The target was a response regulator aspartate phosphatase from Geobacillus proteiniphilus, possibly a single domain of it. Its site comprised several helices and a connecting loop, with aromatic and aliphatic side chains bordered by charged ones.

Target sequence: MLDDRRLLGIVEHNLGHLKGMKRQYREAVQHYENSLIYKEDAPLDARLITLLSLVRVHCDAKHYRKASMAVEEGWKQLEQAPNGASEHYEYYLHFSIYRLLLSGEDELLERLLKQEAIPYFQKKKEYDDASLYAEYLADCYMRRRQYKQAAQYYQLSCTLLRTQTGV

Starting nanobody (VHH) sequence: QVQLQESGGGLVQAGGSLRLSCAASGSTSSIYAMGWYRQAPGKEREFVAGISFVGFTSYADSVKGRFTISRDNDTVYLQMNSLKPEDTAVYYCAARLFGSGSSLEDFDYWGQGTQVTVSS

Here is the predicted structure of the unmutated complex.
């Protein structure tokens, strides 16, 4: 019975991801929320994966208040966990990035992305996350009309995607 | 380079409180996180509390609910309440720079330490 709930948590998460890929954002959100209900007593990393996906789908749907609520929930769970930031440093970075992005803290966001997060995900060979965050950094430079730097980081984002796919 | 200066240590009765301070100077814009470690005689240094440049806080289980870390610019504070004899240690301020490690606790710079003694 506990194993069935955790399996349903995984199924609902994967359905959420599938619906998000099809841009069916309302359905994706519902599946991710169902997943979190089933995962309420699961290990923290299993819950953080789904919380991050929920943040991302709300951002894709331009539901920024709901995205911020999901960020703050992930932040809270990391703070409450024993060794949360050290054992789940990847998720500390993810939620910190979205917290700064959603609050418009572009100077802090630039420093976090350029000096910590992008190098971190590149070193871990997490090229999809590194590519996404290179794109966010380039967007940050676009907002500040720093077009040379924006072009460099859009190019880095493209390069990292090619590395991920092996082409 | 970063220099760290602790203050606020001392002798206190069990159940009492102390507030430690750590002032950072030098290249403080490179600081990603600051925190506190402690070392009792004959024991290894252990993490106490940390705060990142975006305000994320973390605590060792042994101090959760009793200690509070906070930051004001380049100064970090540790409010220590409900002190116990087992909290007796030298408390070290530490700082982590951007890009230097794989966790918030990979500190690069250390203060000289301040003694906290809790009498029973």
């Amino acid at each position: 019975m506990l194993d069935d709930r955790r399996l349903l948590g995984i199924v609902e998460h994967n359905l959420g991801h599938l619906k998000g890929m099809k841009r069916q954002y309302r359905e994706a959100v519902q599946h991710y929320e169902n997943s979190l209900i089933y995962k309420e007593d699961a290990p923290l990393d299993a819950r953080l994966i789904t919380l991050l996906s929920l943040v991302r789908v709300h951002c894709d749907a331009k539901h920024y208040r709901k995205a911020s609520m999901a960020v703050e929930e992930g932040w809270k769970q990391l703070e409450q966990a024993p060794n949360g930031a050290s054992e789940h440093y990847e998720y500390y970075l993810h939620f910190s990035i979205y917290r700064l992005l959603l609050s418009g803290e572009d100077e802090l966001l630039e420093r976090l992305l350029k000096q910590e997060a992008i190098p971190y995900f590149q070193k871990k060979k997490e090229y999809d996350d590194a590519s996404l965050y290179a794109e966010y950094l380039a967007d940050c430079y676009m907002r500040r009309r720093q077009y040379k730097q924006a072009a460099q980081y859009y190019q880095l984002s493209c390069t990292l995607l090619r590395t991920q796919t092996g082409v | 380079q970063v220099q760290l200066q602790e203050s606020g240590g001392g002798l206190v009765q069990a159940g009492g409180s102390l507030r430690l301070s750590c002032a950072a100077s030098g290249s403080t814009s490179s600081i990603y996180a600051m925190g506190w470690y402690r070392q009792a005689p004959g024991k290894e240094r252990e993490f106490v509390a940390g705060i990142s440049f975006v305000g994320f806080t973390s605590y060792a289980d042994s101090v959760k609910g009793r200690f509070t870390i906070s930051r004001d610019n380049d100064t970090v504070y540790l409010q220590m309440n409900s002190l116990k004899p087992e909290d007796t240690a030298v408390y070290y301020c530490a700082a982590r720079l951007f890009g230097s490690g794989s966790s918030l606790e990979d500190f690069d710079y250390w203060g000289q330490g301040t003694q906290v003694t809790v009498s029973s």

All structures and effects on binding were computed, not measured, and rested on a prediction model's assessment of the interface. Numbering ran sequentially along each chain, without an antibody scheme.

In the starting design, which served as the first lead, CDR2 covered a hydrophobic patch around target W75 and Y92. CDR1 and CDR3 met target Y89 and the stretch from R111 to E116.

## Step 1: S52N, G55I, F56H

Together, S52N, G55I and F56H were predicted to weaken binding greatly. Binder S52 had hydrogen-bonded to target Y92, while F56 lay against target W75, L78, E79, A85 and Y92. A polar histidine may have suited that largely hydrophobic surface poorly, but the variant could not be placed reliably.

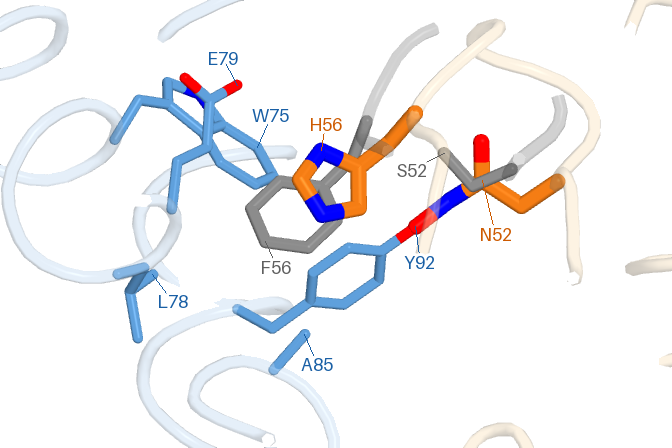
F56H and S52N near target W75, L78 and Y92, with old side chains gray, new ones orange and target residues blue. The close-ups each come from a single predicted structure, whose polar contacts are dashed; some don't hold up in repeat predictions, and the text doesn't count them.

## Step 2: V54Y, F56Y, G99P

The combination of V54Y, F56Y and G99P was far inferior by the score. No dependable complex emerged. The backbone of binder G99 had hydrogen-bonded to target Q115 and E116, and proline lacks the amide hydrogen to donate. The tyrosines may also have crowded target W75.

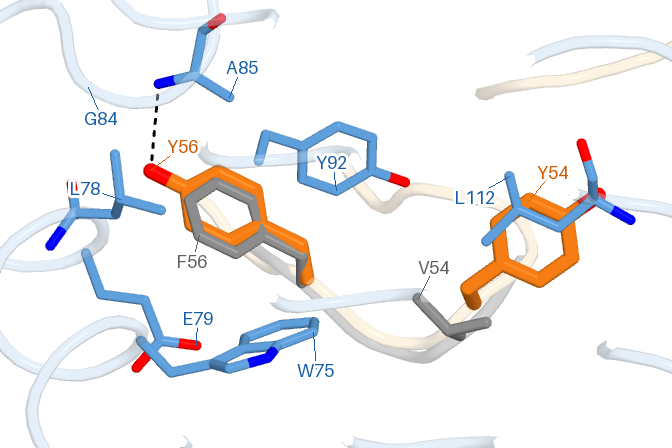
F56Y and V54Y beside target W75, L78 and Y92.

## Step 3: V54A, F98L, S102P

With V54A, F98L and S102P, the nanobody was predicted to bind much more weakly. Its position was uncertain. Binder V54 had rested on target W75, Y92 and L100, and binder F98 on target R111 and Q115. Smaller side chains plausibly covered less surface, and proline may have distorted CDR3.

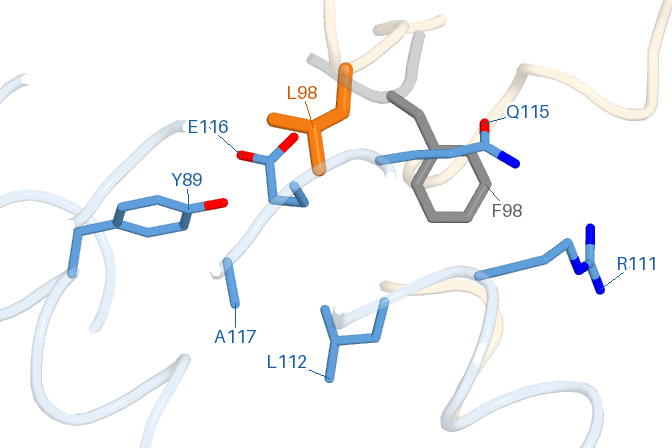
F98L overlaid on the earlier pose, near target R111 and Q115.

## Step 4: V54I, R96Y, G99S

V54I, R96Y and G99S were jointly predicted to weaken binding sharply. Tyrosine could not reproduce the salt bridge from binder R96 to target E116, and serine may have constrained the backbone at position 99. Either seemed a likelier cause than the conservative V54I, though no trustworthy pose was available to check.

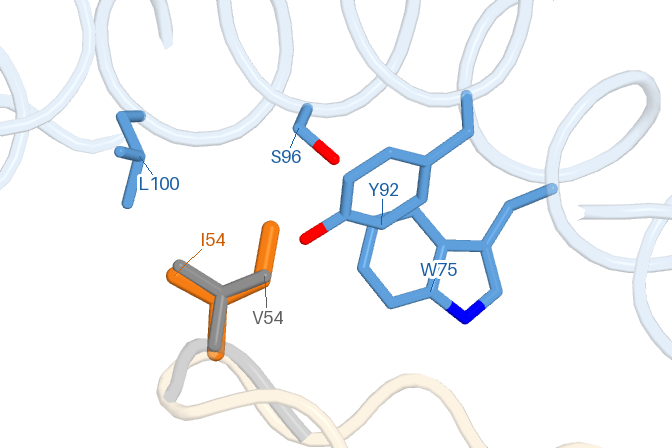
V54I overlaid on the earlier pose, among target W75, Y92, S96 and L100.

## Step 5: G99A, G101Y

The pair G99A and G101Y was inferior by the score. Binder A99 kept the backbone hydrogen bonds to target Q115 and E116, and Y101 gained packing against target Y120 and K123. These contacts did not explain the decline; perhaps the loop needed glycine's flexibility.

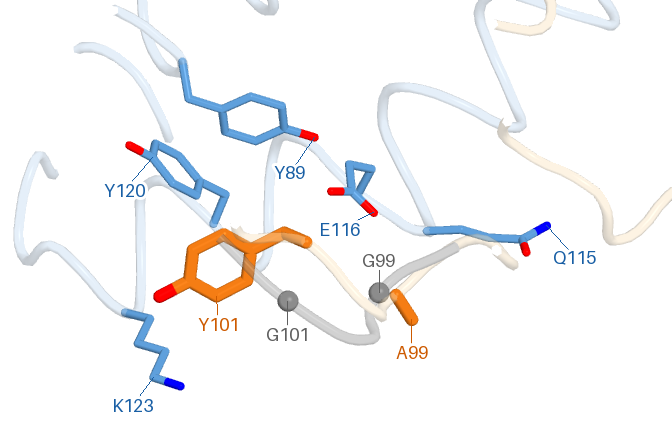
G101Y and G99A with target Q115, E116, Y120 and K123.

## Step 6: F56Y, L104P

A variant carrying F56Y and L104P was predicted to bind far more weakly. It had no well-defined placement. Binder L104 had contacted target A85, Y89 and Y92, and proline probably shortened its reach or bent the loop. The hydroxyl added at position 56 may also have been costly to bury.

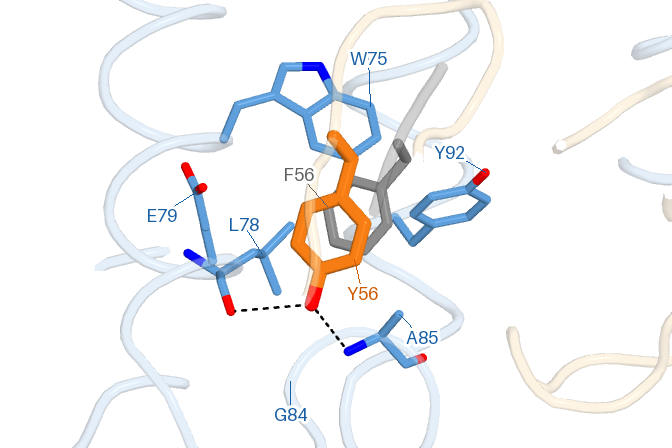
F56Y beside target W75, L78, E79 and A85.

## Step 7: Y32A, F53W, G55F

Introducing Y32A, F53W and G55F was predicted to weaken binding severely. Alanine removed the binder ring that had lain against target Y92 and E116, along with its hydrogen-bonding hydroxyl. Tryptophan may have overfilled the space beside target L108 and L112, although the complex was too uncertain to tell.

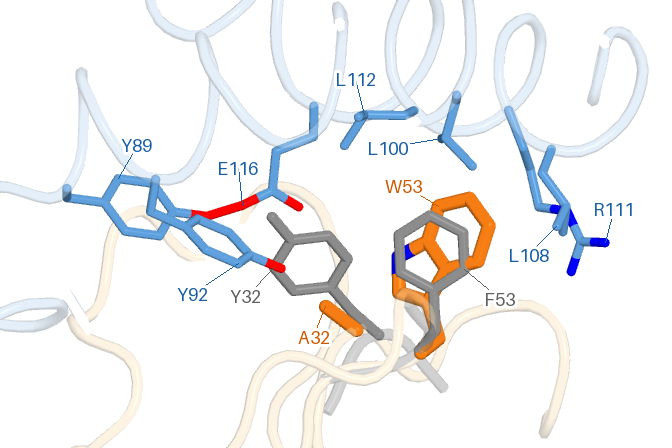
F53W and Y32A near target Y89, Y92, L108 and L112.

## Step 8: F53Y, L104V

By the score, F53Y with L104V was markedly inferior. No reliable geometry resulted. Binder F53 had met target L108 and L112, whose side chains offered a hydroxyl no partner, and valine at position 104 may have fallen short of target Y89 and Y92.

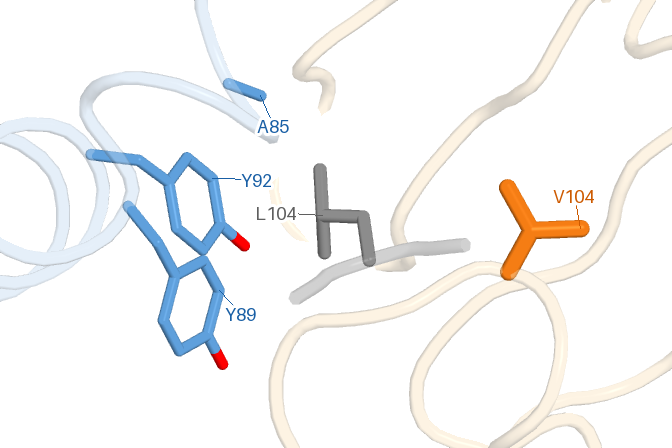
L104V overlaid on the earlier pose, with target A85, Y89 and Y92.

## Step 9: F98W, S102Q

F98W and S102Q left predicted binding essentially unchanged. Binder W98 retained target R111 and Q115 and extended to L112 and E116, while binder Q102 only grazed the surface, as serine had. The broader contact brought no evident net benefit, and the starting design remained the current lead.

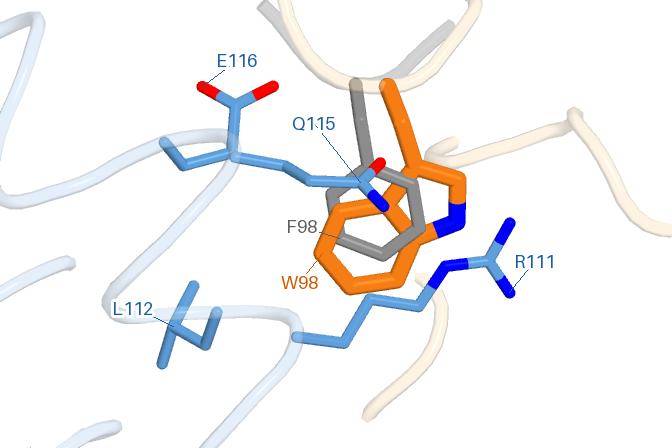
F98W against target R111, L112, Q115 and E116.

## Step 10: Y32R, F98L

The Y32R and F98L variant was predicted to bind much more weakly. Its orientation was unresolved. Both edits removed aromatic rings, one from beside target Y92 and E116, the other from target R111 and Q115. Any attraction between the new arginine and target E116 apparently failed to compensate.

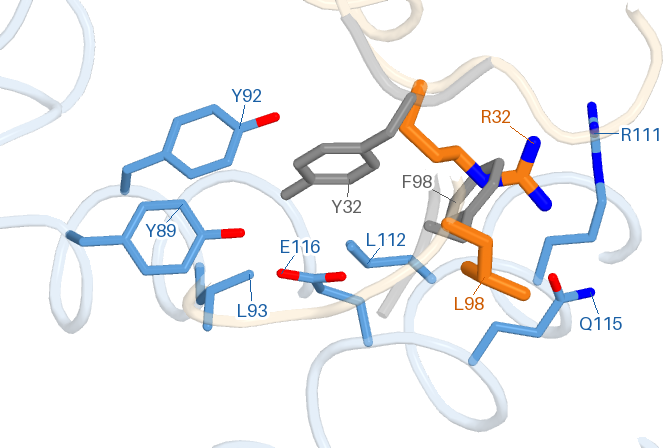
Y32R and F98L overlaid on the earlier pose, near target Y92, R111, Q115 and E116.

## Step 11: S102Y, L104F

S102Y and L104F were predicted to strengthen binding, and both entered the current lead. Where serine had scarcely reached the target, binder Y102 lay against target Y120 and K123, whose ring and long aliphatic stem could suit an aromatic partner. Binder F104 kept target A85 and Y89 but not Y92, and binder S103 lost its contact with target S86. Neither edit was tested alone.

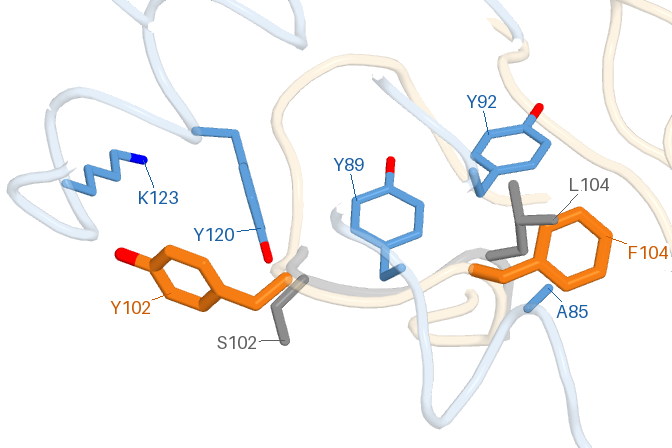
L104F and S102Y with target A85, Y89, Y120 and K123.

## Step 12: Y32F, V54I, E105R

Adding Y32F, V54I and E105R gave a design superior by the score, and all three were carried forward. Binder F32 gave up a hydrogen bond to target Y89 but stayed against Y89, Y92 and E116, suggesting that the ring mattered more than the hydroxyl. The larger binder I54 reached target S96 as well as W75 and L100. Binder R105 hydrogen-bonded to target N83 and S86, where glutamate had only brushed S86. Binder K64 lost its bond to the backbone of target A81.

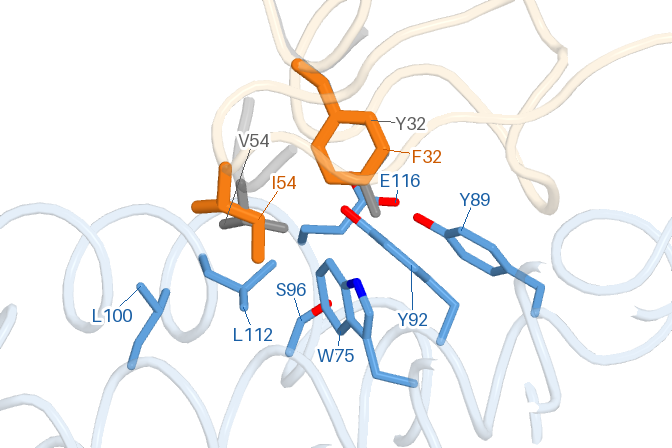
V54I and Y32F among target W75, Y89, Y92, S96 and L100.

## Step 13: F32D, F56W, S100D

F32D, F56W and S100D were predicted to weaken binding greatly and were not kept. No credible pose was obtained. Binder positions 32 and 100 had both been near target E116, so aspartates there may have been repelled. Tryptophan may also have been too large for the space that binder F56 had occupied.

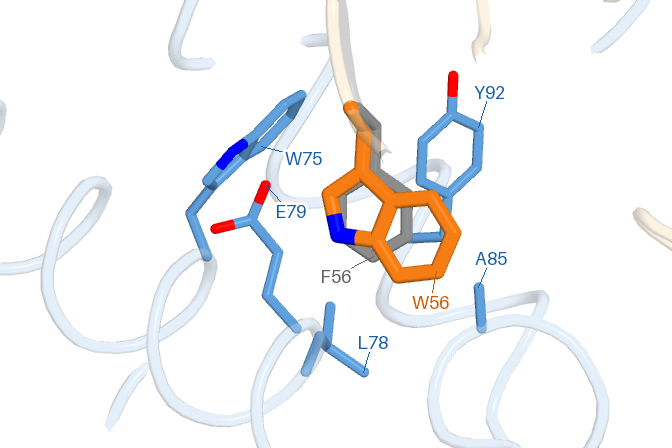
F56W overlaid on the earlier pose, with target W75, L78 and Y92.

## Step 14: T57K, F107Y

With T57K and F107Y, the nanobody was predicted to bind more tightly and became the current lead. Direct contacts offered little explanation: binder K57 merely skimmed target E79, as threonine had, and position 107 made no persistent contact before or after. Charge attraction to E79 was one possibility. Elsewhere, binder S58 settled against target G84, and binder D61 and K64 hydrogen-bonded to the backbones of target N83 and A81, respectively. Binder R105 lost its earlier bonds to target N83 and S86.

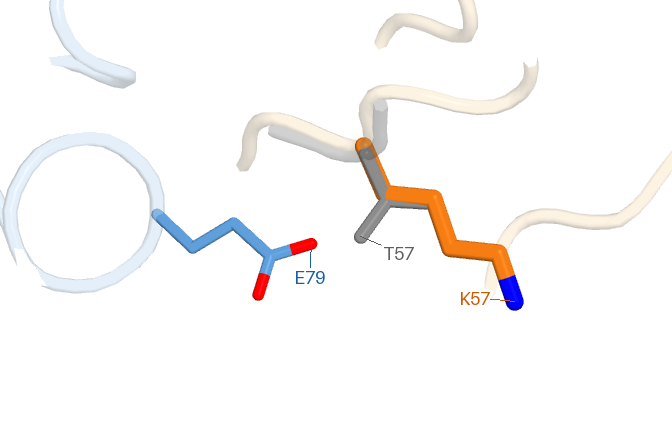
T57K beside target E79.

## Step 15: S29Q, F32W

S29Q with F32W was far inferior to the current lead by the score. Binder Q29, like serine, hardly met target R111. Binder W32 kept the existing packing, added target L93 and L112, and hydrogen-bonded to target Y89, while binder S58 gained a bond to the backbone of target G84. These gains did not account for the result, though the bulky indole may have strained the fit.

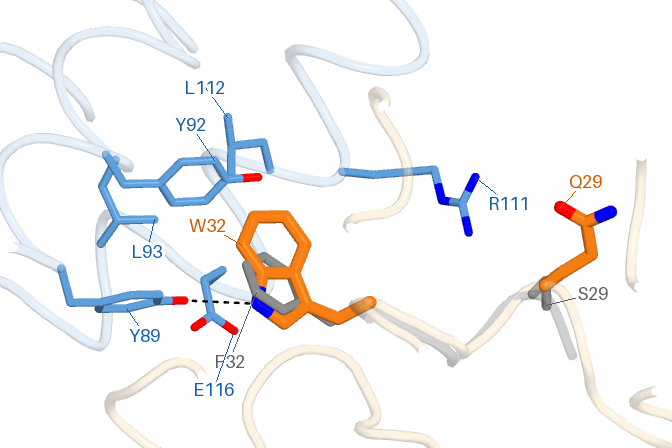
F32W and S29Q near target Y89, Y92, R111 and E116.

## Final design and target preferences

The best design came from step 14 and was far superior to the start by the score. It carried Y32F, V54I, T57K, S102Y, L104F, E105R and F107Y.

Final sequence: QVQLQESGGGLVQAGGSLRLSCAASGSTSSIFAMGWYRQAPGKEREFVAGISFIGFKSYADSVKGRFTISRDNDTVYLQMNSLKPEDTAVYYCAARLFGSGYSFRDYDYWGQGTQVTVSS

In its confidently modelled interface, binder F104 lay against target Y89 and Y92, and binder Y59 and R105 hydrogen-bonded to the backbones of target G84 and N83, respectively.

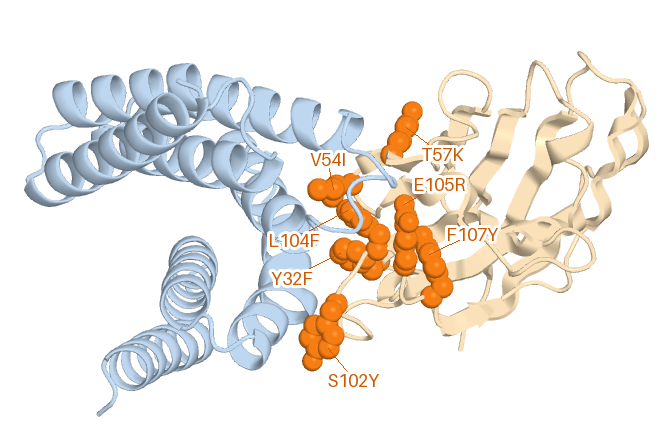
The final complex, with the target pale blue, the binder pale orange and side chains differing from the start as orange spheres.

Because edits came in groups, preferences at single positions remained inferences. The predictions favored a hydrophobic core of binder F32, F53, I54, F56 and F104 over target W75, Y89, Y92 and the nearby leucines. Around it, they favored keeping binder S52 for its bond to target Y92, binder R96 for its salt bridge to target E116, and glycine at 99 for backbone hydrogen bonds. At the rim, they favored aromatic rings at binder 98 and 102 and possibly basic residues at 57 and 105. They argued against shrinking core side chains or making them polar, tryptophan at 32, 53 or 56, proline at the tested CDR3 positions, and acidic groups near target E116.